Interviewer: The target is a bacterial acyl-CoA thioesterase, possibly just one domain of it: MFEVKTRVNLSHTDAAGVVFFPRHLELAHIAFEELMRHLGWGIEGMLTDGRWLLPVVRVEADYRHPLRMGDALSIRIVPARLGESSFTLRSSLMLDETLASEIHTWHVFLDADDKRPRPLPDSLRKGLSALQD

The starting binder is a nanobody: QVKLEESGGGLVQAGGSLRLSCAASGSTFSLAGMGWFRQAPGKEREFVADIILSSGITYYADSVKGRFTIYRDNYKNTVYLQMNSLKPEDTAVYYCNAFDYESETEYWGQGTQVTVSS

In silico complex, binder last:
Amino acid sequence: MFEVKTRVNLSHTDAAGVVFFPRHLELAHIAFEELMRHLGWGIEGMLTDGRWLLPVVRVEADYRHPLRMGDALSIRIVPARLGESSFTLRSSLMLDETLASEIHTWHVFLDADDKRPRPLPDSLRKGLSALQD
Amino acid sequence: QVKLEESGGGLVQAGGSLRLSCAASGSTFSLAGMGWFRQAPGKEREFVADIILSSGITYYADSVKGRFTIYRDNYKNTVYLQMNSLKPEDTAVYYCNAFDYESETEYWGQGTQVTVSS
Repeated sequence: MFEVKTRVNLSHTDAAGVVFFPRHLELAHIAFEELMRHLGWGIEGMLTDGRWLLPVVRVEADYRHPLRMGDALSIRIVPARLGESSFTLRSSLMLDETLASEIHTWHVFLDADDKRPRPLPDSLRKGLSALQD
Repeated sequence: QVKLEESGGGLVQAGGSLRLSCAASGSTFSLAGMGWFRQAPGKEREFVADIILSSGITYYADSVKGRFTIYRDNYKNTVYLQMNSLKPEDTAVYYCNAFDYESETEYWGQGTQVTVSS
């Protein structure tokens, strides 16, 4: 499991100080970017290298408990599935021991020139495999 | 299984326009994207355009930017390639392509001929 600790900021909230539903996805995405950087496949490298793309092709979210301005979050990421050219991540937004939301994202690894699926690079596959339950 | 059927090819004079269609049928719920490739005689198949179905983000080969537009009909499993300002070098068989992210399967259509006369 990969973990990112963060805090709910005012910019994530509505007028009542509650995180509205799309911001849960934004928080999970920030943790995903940190995971990718940790694995040596940072998204900034995609932009500068220009040889690969990693689009999200599906998102599912379950909202279980509200998040509020100032809440301390633990965002926990595990690979739910590893395919040949794609993977699914499960991101759990934790408020202490309470699951606030659970988000699944489907990612496809593409060649940037022809936009065709390519096998996950060995280092990426190994890094993701090491995080599986 | 997914089946891809292209249509809309034909003969057109340089400067003209054509619209290609690719209809996807079968188990289409987990397609990541749909795109177009082309192959001229004696050449390798080359990328033309792609659309990521979840986001609507489009990509184009440099040789077709500004002339070709890929888009989808959200109420049909159909993707279109509008080809404007056609040139003789656009002459090729155009193939529809899709990838299913659950089965990890790439699908190709049978191709449709586009011929641009000078």

Where does it sit?

Designer: On strands carrying target V57, R58, R81, S86, W106 and V108, and on loops around P55, E84 and K115. The nanobody uses its three CDR loops and part of its framework, with numbering running sequentially along each chain. Every structure and outcome here reflects a model's prediction of the interface, not a laboratory measurement.

Interviewer: What does E104->T do in the binder's CDR3?

Designer: It makes a far poorer predicted binder. E104 forms a salt bridge with target R81, lies against G83 and E84, and hydrogen-bonds to S86 and the backbone of E84 and S85. Threonine is shorter and uncharged, so probably cannot maintain that network, and the mutant has no reliable placement.

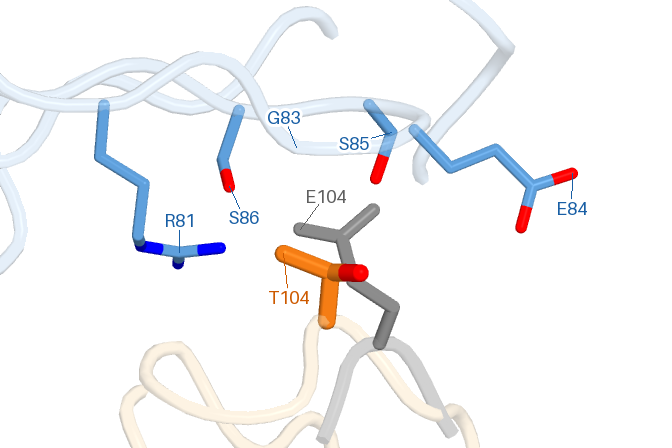
E104->T beside target R81 and G83 to S86, with the old side chain gray, the new one orange and the target's residues blue. Dashes in these pictures mark polar contacts in a single prediction; some don't hold up in repeat predictions, and the text doesn't count them.

Interviewer: And S54->R, in CDR2?

Designer: Predicted binding is about the same. Serine hydrogen-bonds to the target's V56 backbone and touches V57, whereas arginine rests against the like-charged R58. Binder E102 loses its salt bridge to R58, but Y101 gains a hydrogen bond there and I52 reaches V57, perhaps compensating. The start remains the running best.

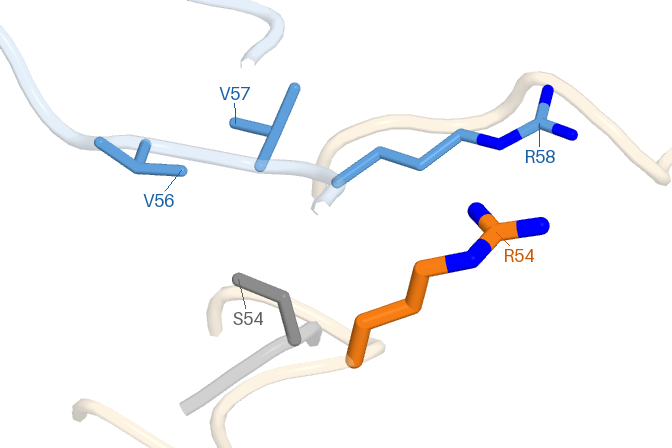
S54->R with target V56, V57 and R58.

Interviewer: What about F99->V, in CDR3?

Designer: That mutant is a much poorer predicted binder. The phenylalanine ring lies against target V108 and P117, and with valine the model finds no convincing pose. Valine is hydrophobic too, but presumably too small to cover that surface.

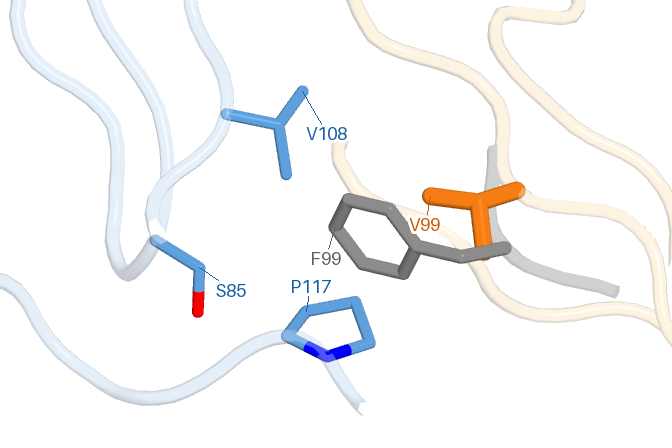
F99->V with target S85, V108 and P117.

Interviewer: How does I52->Y fare in CDR2?

Designer: Far poorer, by prediction. Both side chains contact target P55, but binder S54 shifts its hydrogen bond from the V56 backbone to that of V57, and D50 leaves K115. The bulkier ring may displace the loop.

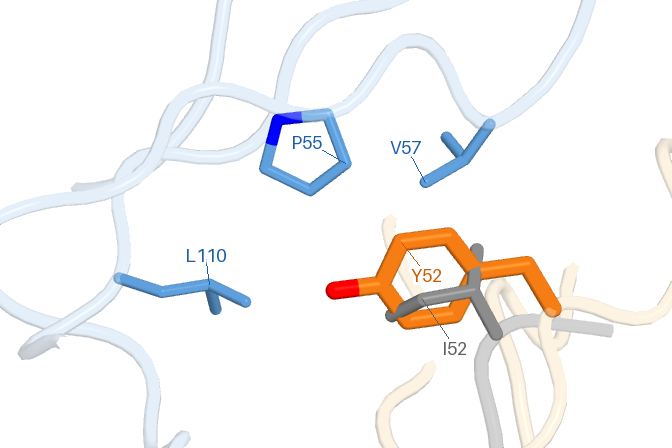
I52->Y with target P55, V57 and L110.

Interviewer: And D50->I, in the same loop?

Designer: It gives a better predicted binder and becomes the running best. Both residues sit against target K115. Isoleucine could suit the hydrocarbon stem of that lysine, but the unchanged contacts don't explain the gain.

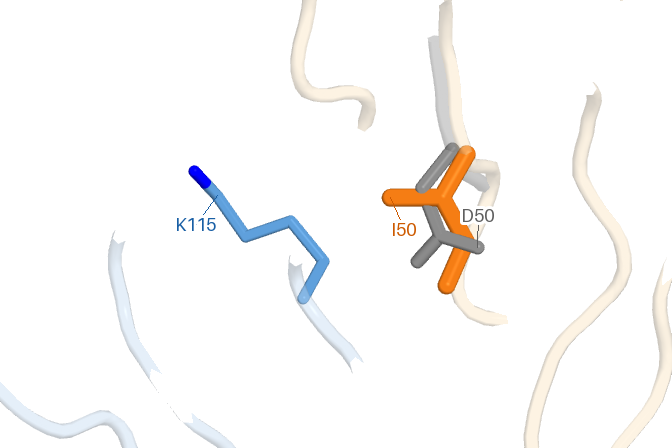
D50->I beside target K115.

Interviewer: With I50 in place, what does Y101->W do in CDR3?

Designer: The result is a poorer predicted binder. Tryptophan meets the same target residues as tyrosine: V57, R58 and W106. Binder E104 gains a hydrogen bond to the S86 backbone, but E102 loses its salt bridge with R58, so the larger ring may disturb its neighbor.

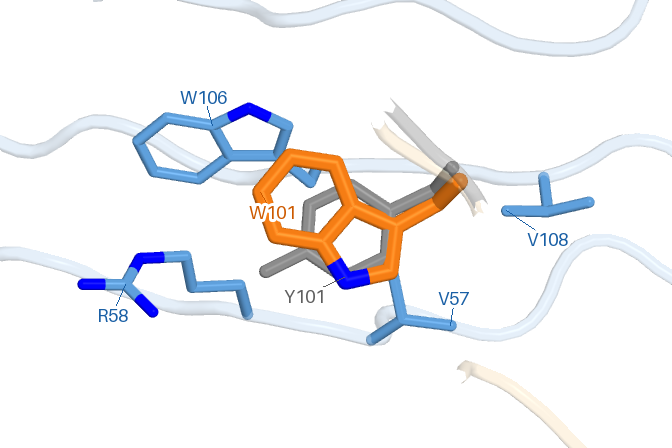
Y101->W with target V57, R58, W106 and V108.

Interviewer: What about E104->Y?

Designer: A far poorer predicted binder, with no dependable pose. Tyrosine has length and a hydroxyl, but no negative charge for target R81, and its ring probably fits badly where glutamate accepts hydrogen bonds from the loop.

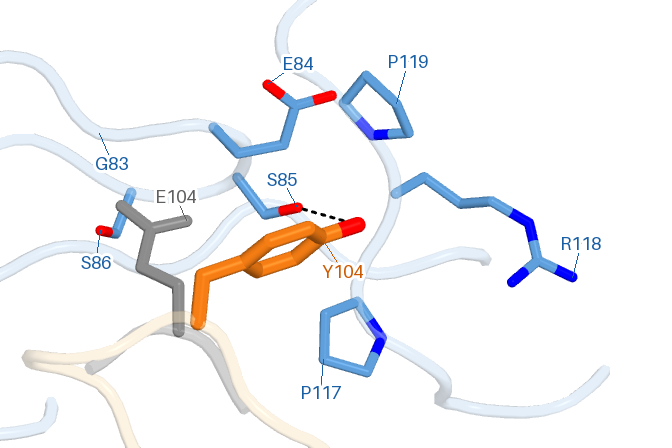
E104->Y with target G83 to S86 and P117 to P119.

Interviewer: What happens with I50->D + E106->D?

Designer: Together they make a much poorer predicted binder, which cannot be placed with confidence. E106, in CDR3, forms a salt bridge with target R116 and touches P117. Restoring D50 leaves this mutant differing from the start only at 106, which points to that mutation. Aspartate keeps the charge but may fall short of R116.

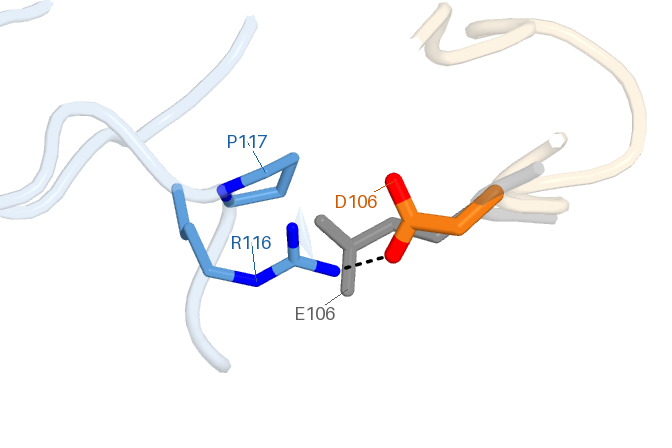
E106->D beside target R116 and P117.

Interviewer: And G33->N + Y101->F?

Designer: This is a better predicted binder, and the new running best. In CDR1, glycine has no steady target contact, while asparagine grazes L110. F101 keeps tyrosine's contacts with target V57, R58 and W106, and its backbone hydrogen-bonds to S86. The backbone of binder F29 also gains a hydrogen bond to R58. Dropping the hydroxyl may suit this largely nonpolar patch, but neither mutation can be credited separately.

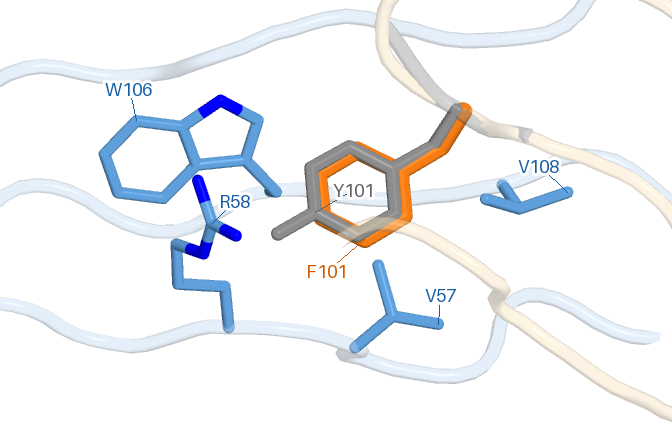
Y101->F with target V57, R58, W106 and V108.

Interviewer: Building on that, what does F99->Y do?

Designer: It is neither a better nor a poorer predicted binder, so the running best stands. Tyrosine covers target V108 and P117 as phenylalanine does, though the backbone hydrogen bonds from binder F29 and F101 disappear. A six-membered ring seems to serve here with or without a hydroxyl.

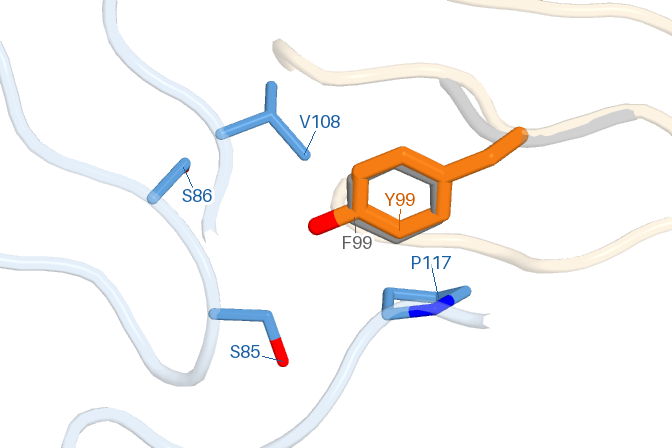
F99->Y with target S85, S86, V108 and P117.

Interviewer: How does E104->T behave in this background?

Designer: Again it is a far poorer predicted binder. Here glutamate pairs with target R81 and hydrogen-bonds to the backbone of E84, S85 and S86. With threonine no trustworthy pose emerges, so N33 and F101 apparently cannot make up for that anchor.

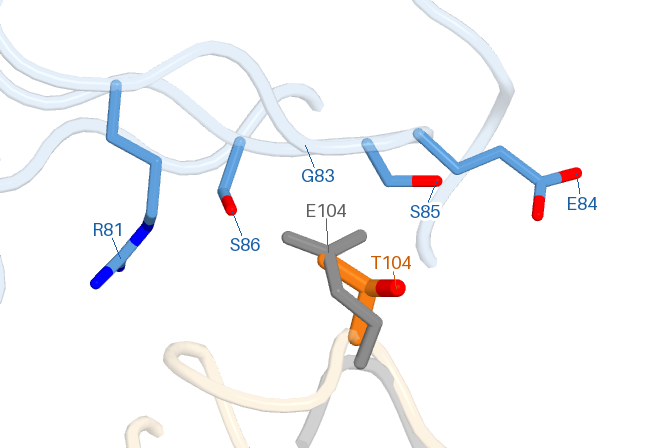
E104->T with target R81 and G83 to S86.

Interviewer: And I50->D by itself?

Designer: That yields a better predicted binder, which takes over as the running best. Position 50 still lies against target K115. Binder N33 now hydrogen-bonds to the K115 backbone, F37 touches D114 and F101 reaches V108, while A32 eases off V57 and the F29 and F101 backbone hydrogen bonds go. Isoleucine is favored alongside G33 and Y101, so the preference seems to depend on context, perhaps on aspartate helping N33 settle by the lysine.

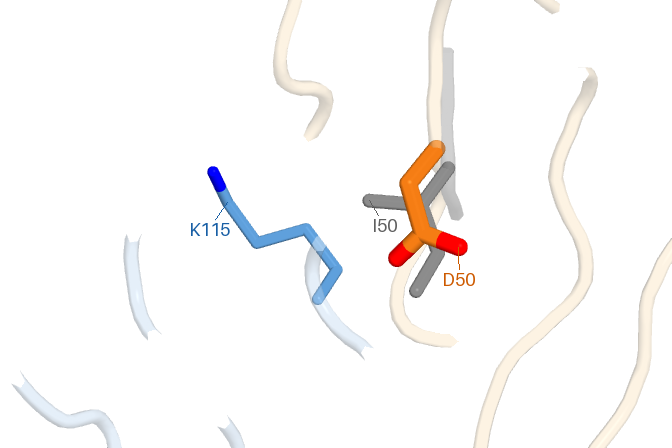
I50->D beside target K115.

Interviewer: What comes of S30->L + I52->V?

Designer: A much poorer predicted binder, with an uncertain placement. S30, in CDR1, only brushes target R58, while I52 rests on P55. Valine may weaken the proline contact, or leucine may be awkward near the arginine; the pair doesn't tell us which.

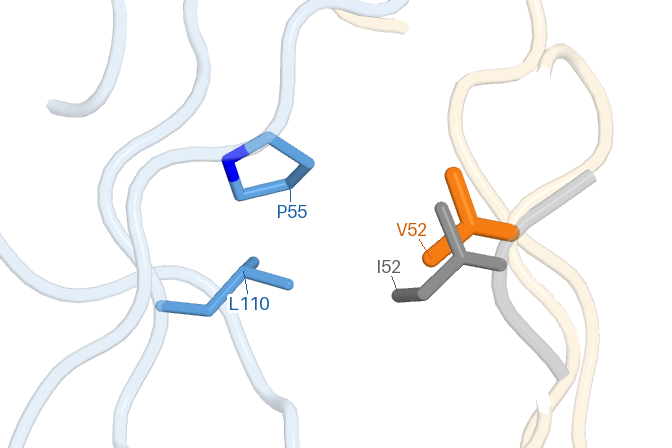
I52->V with target P55 and L110.

Interviewer: And A32->G, in CDR1?

Designer: It is a poorer predicted binder. Alanine lightly touches target V57 and V108, and glycine only V57. The F29 and F101 backbone hydrogen bonds return without rescuing it. The methyl may fill a small nonpolar gap or steady the loop.

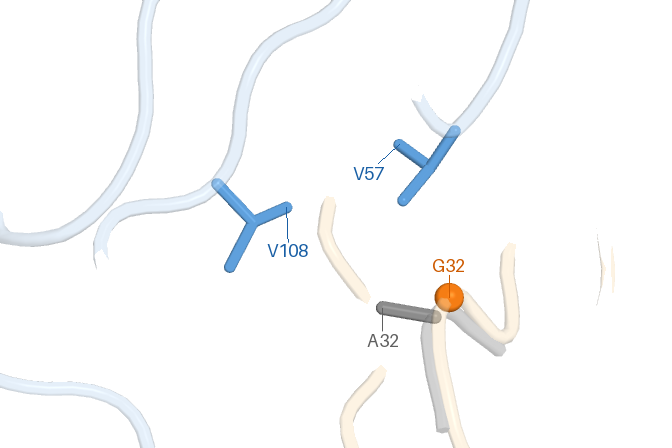
A32->G with target V57 and V108.

Interviewer: What about F101->Y + E104->R?

Designer: The prediction is a far poorer binder, lacking any credible pose. F101 lies against target V57, R58, W106 and V108, but earlier designs accommodate tyrosine there. That makes R104 the likelier cause, since it replaces the acidic partner of R81 with a like charge, though this mutant doesn't isolate it.

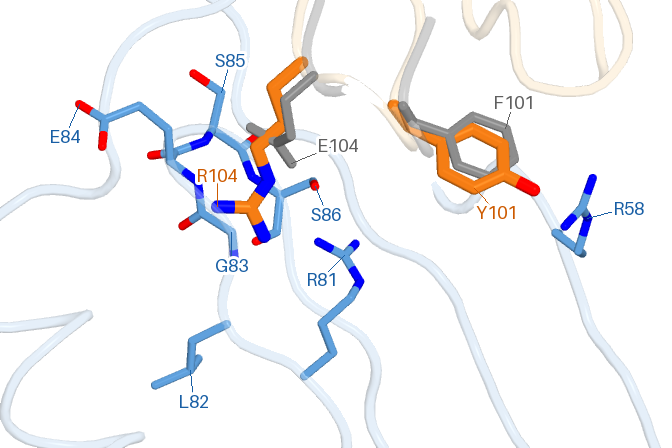
F101->Y + E104->R, laid onto the earlier design's pose, with target R58 and R81 to S86.

Interviewer: How does S54->R do on the present running best?

Designer: Here it makes a far poorer predicted binder. Arginine keeps contact with target V57, but gives up the V56 backbone hydrogen bond and puts positive charge near R58. Binder A32 closes on V57, while F101 loses V108. The same mutation is neutral in the starting design, possibly because Y101 can hydrogen-bond to R58 there, which phenylalanine's ring cannot.

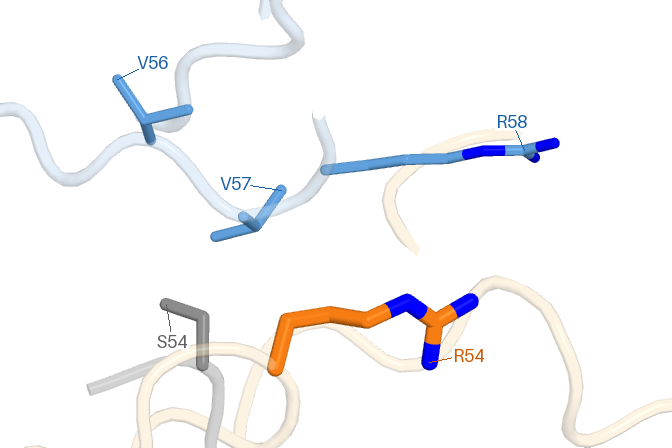
S54->R beside target V56, V57 and R58.

Interviewer: And F99->W + E102->I?

Designer: They produce a much poorer predicted binder. Tryptophan keeps target V108 and P117 and adds S85, while isoleucine gives up the R58 salt bridge and just skims R81. Binder E104 also loses its salt bridge to R81, and E106 its contact with P117. Lost charge pairing and a crowded CDR3 are both plausible, and the mutations' effects can't be separated.

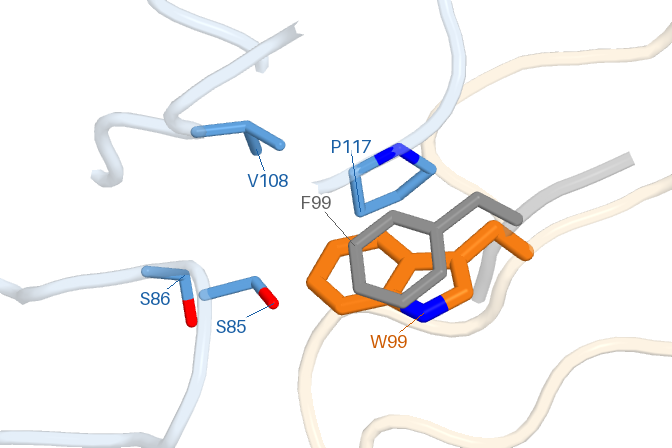
F99->W with target S85, S86, V108 and P117.

Interviewer: Which design is best overall?

Designer: The one carrying G33->N + Y101->F, with position 50 back at aspartate. It is a far better predicted binder than the start, and its interface is modelled with confidence: QVKLEESGGGLVQAGGSLRLSCAASGSTFSLANMGWFRQAPGKEREFVADIILSSGITYYADSVKGRFTIYRDNYKNTVYLQMNSLKPEDTAVYYCNAFDFESETEYWGQGTQVTVSS

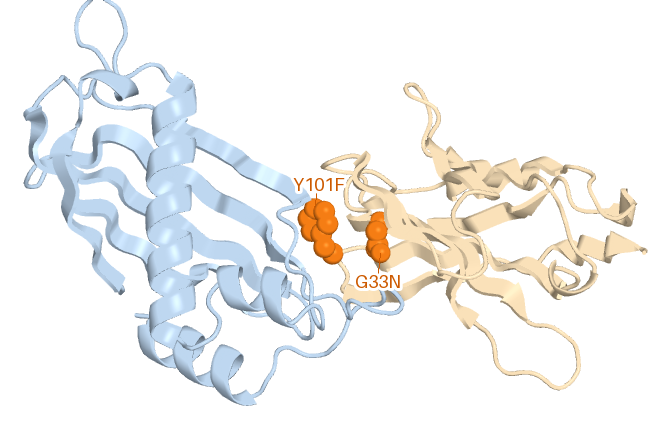
The whole final complex, with the target pale blue, the binder pale orange and the side chains that differ from the start as orange spheres.

Interviewer: So what does this target want from a binder?

Designer: The predictions favor acidic CDR3 residues facing its arginines: E102 at R58, E104 at R81 and E106 at R116. The evidence is strongest for E104, which also holds the backbone of target E84 to S86, and E106 appears to need its full length. They also favor six-membered aromatic rings on the nonpolar patch: phenylalanine or tyrosine at binder 99 against V108 and P117, and F101, chosen together with N33, against V57 and W106.

Around these, the favored binder keeps A32 near target V57, I52 on P55 and S54 at the V56 backbone. N33 and D50 work as neighbors at K115, although position 50 depends on context. Framework F37, F47 and W108 cover target D114 to R116, but no mutant tests them. By these predictions, avoid replacing E104, shortening E106, shrinking F99 or A32, putting tyrosine at 52 or tryptophan at 101, and bringing positive charge toward the target's arginines.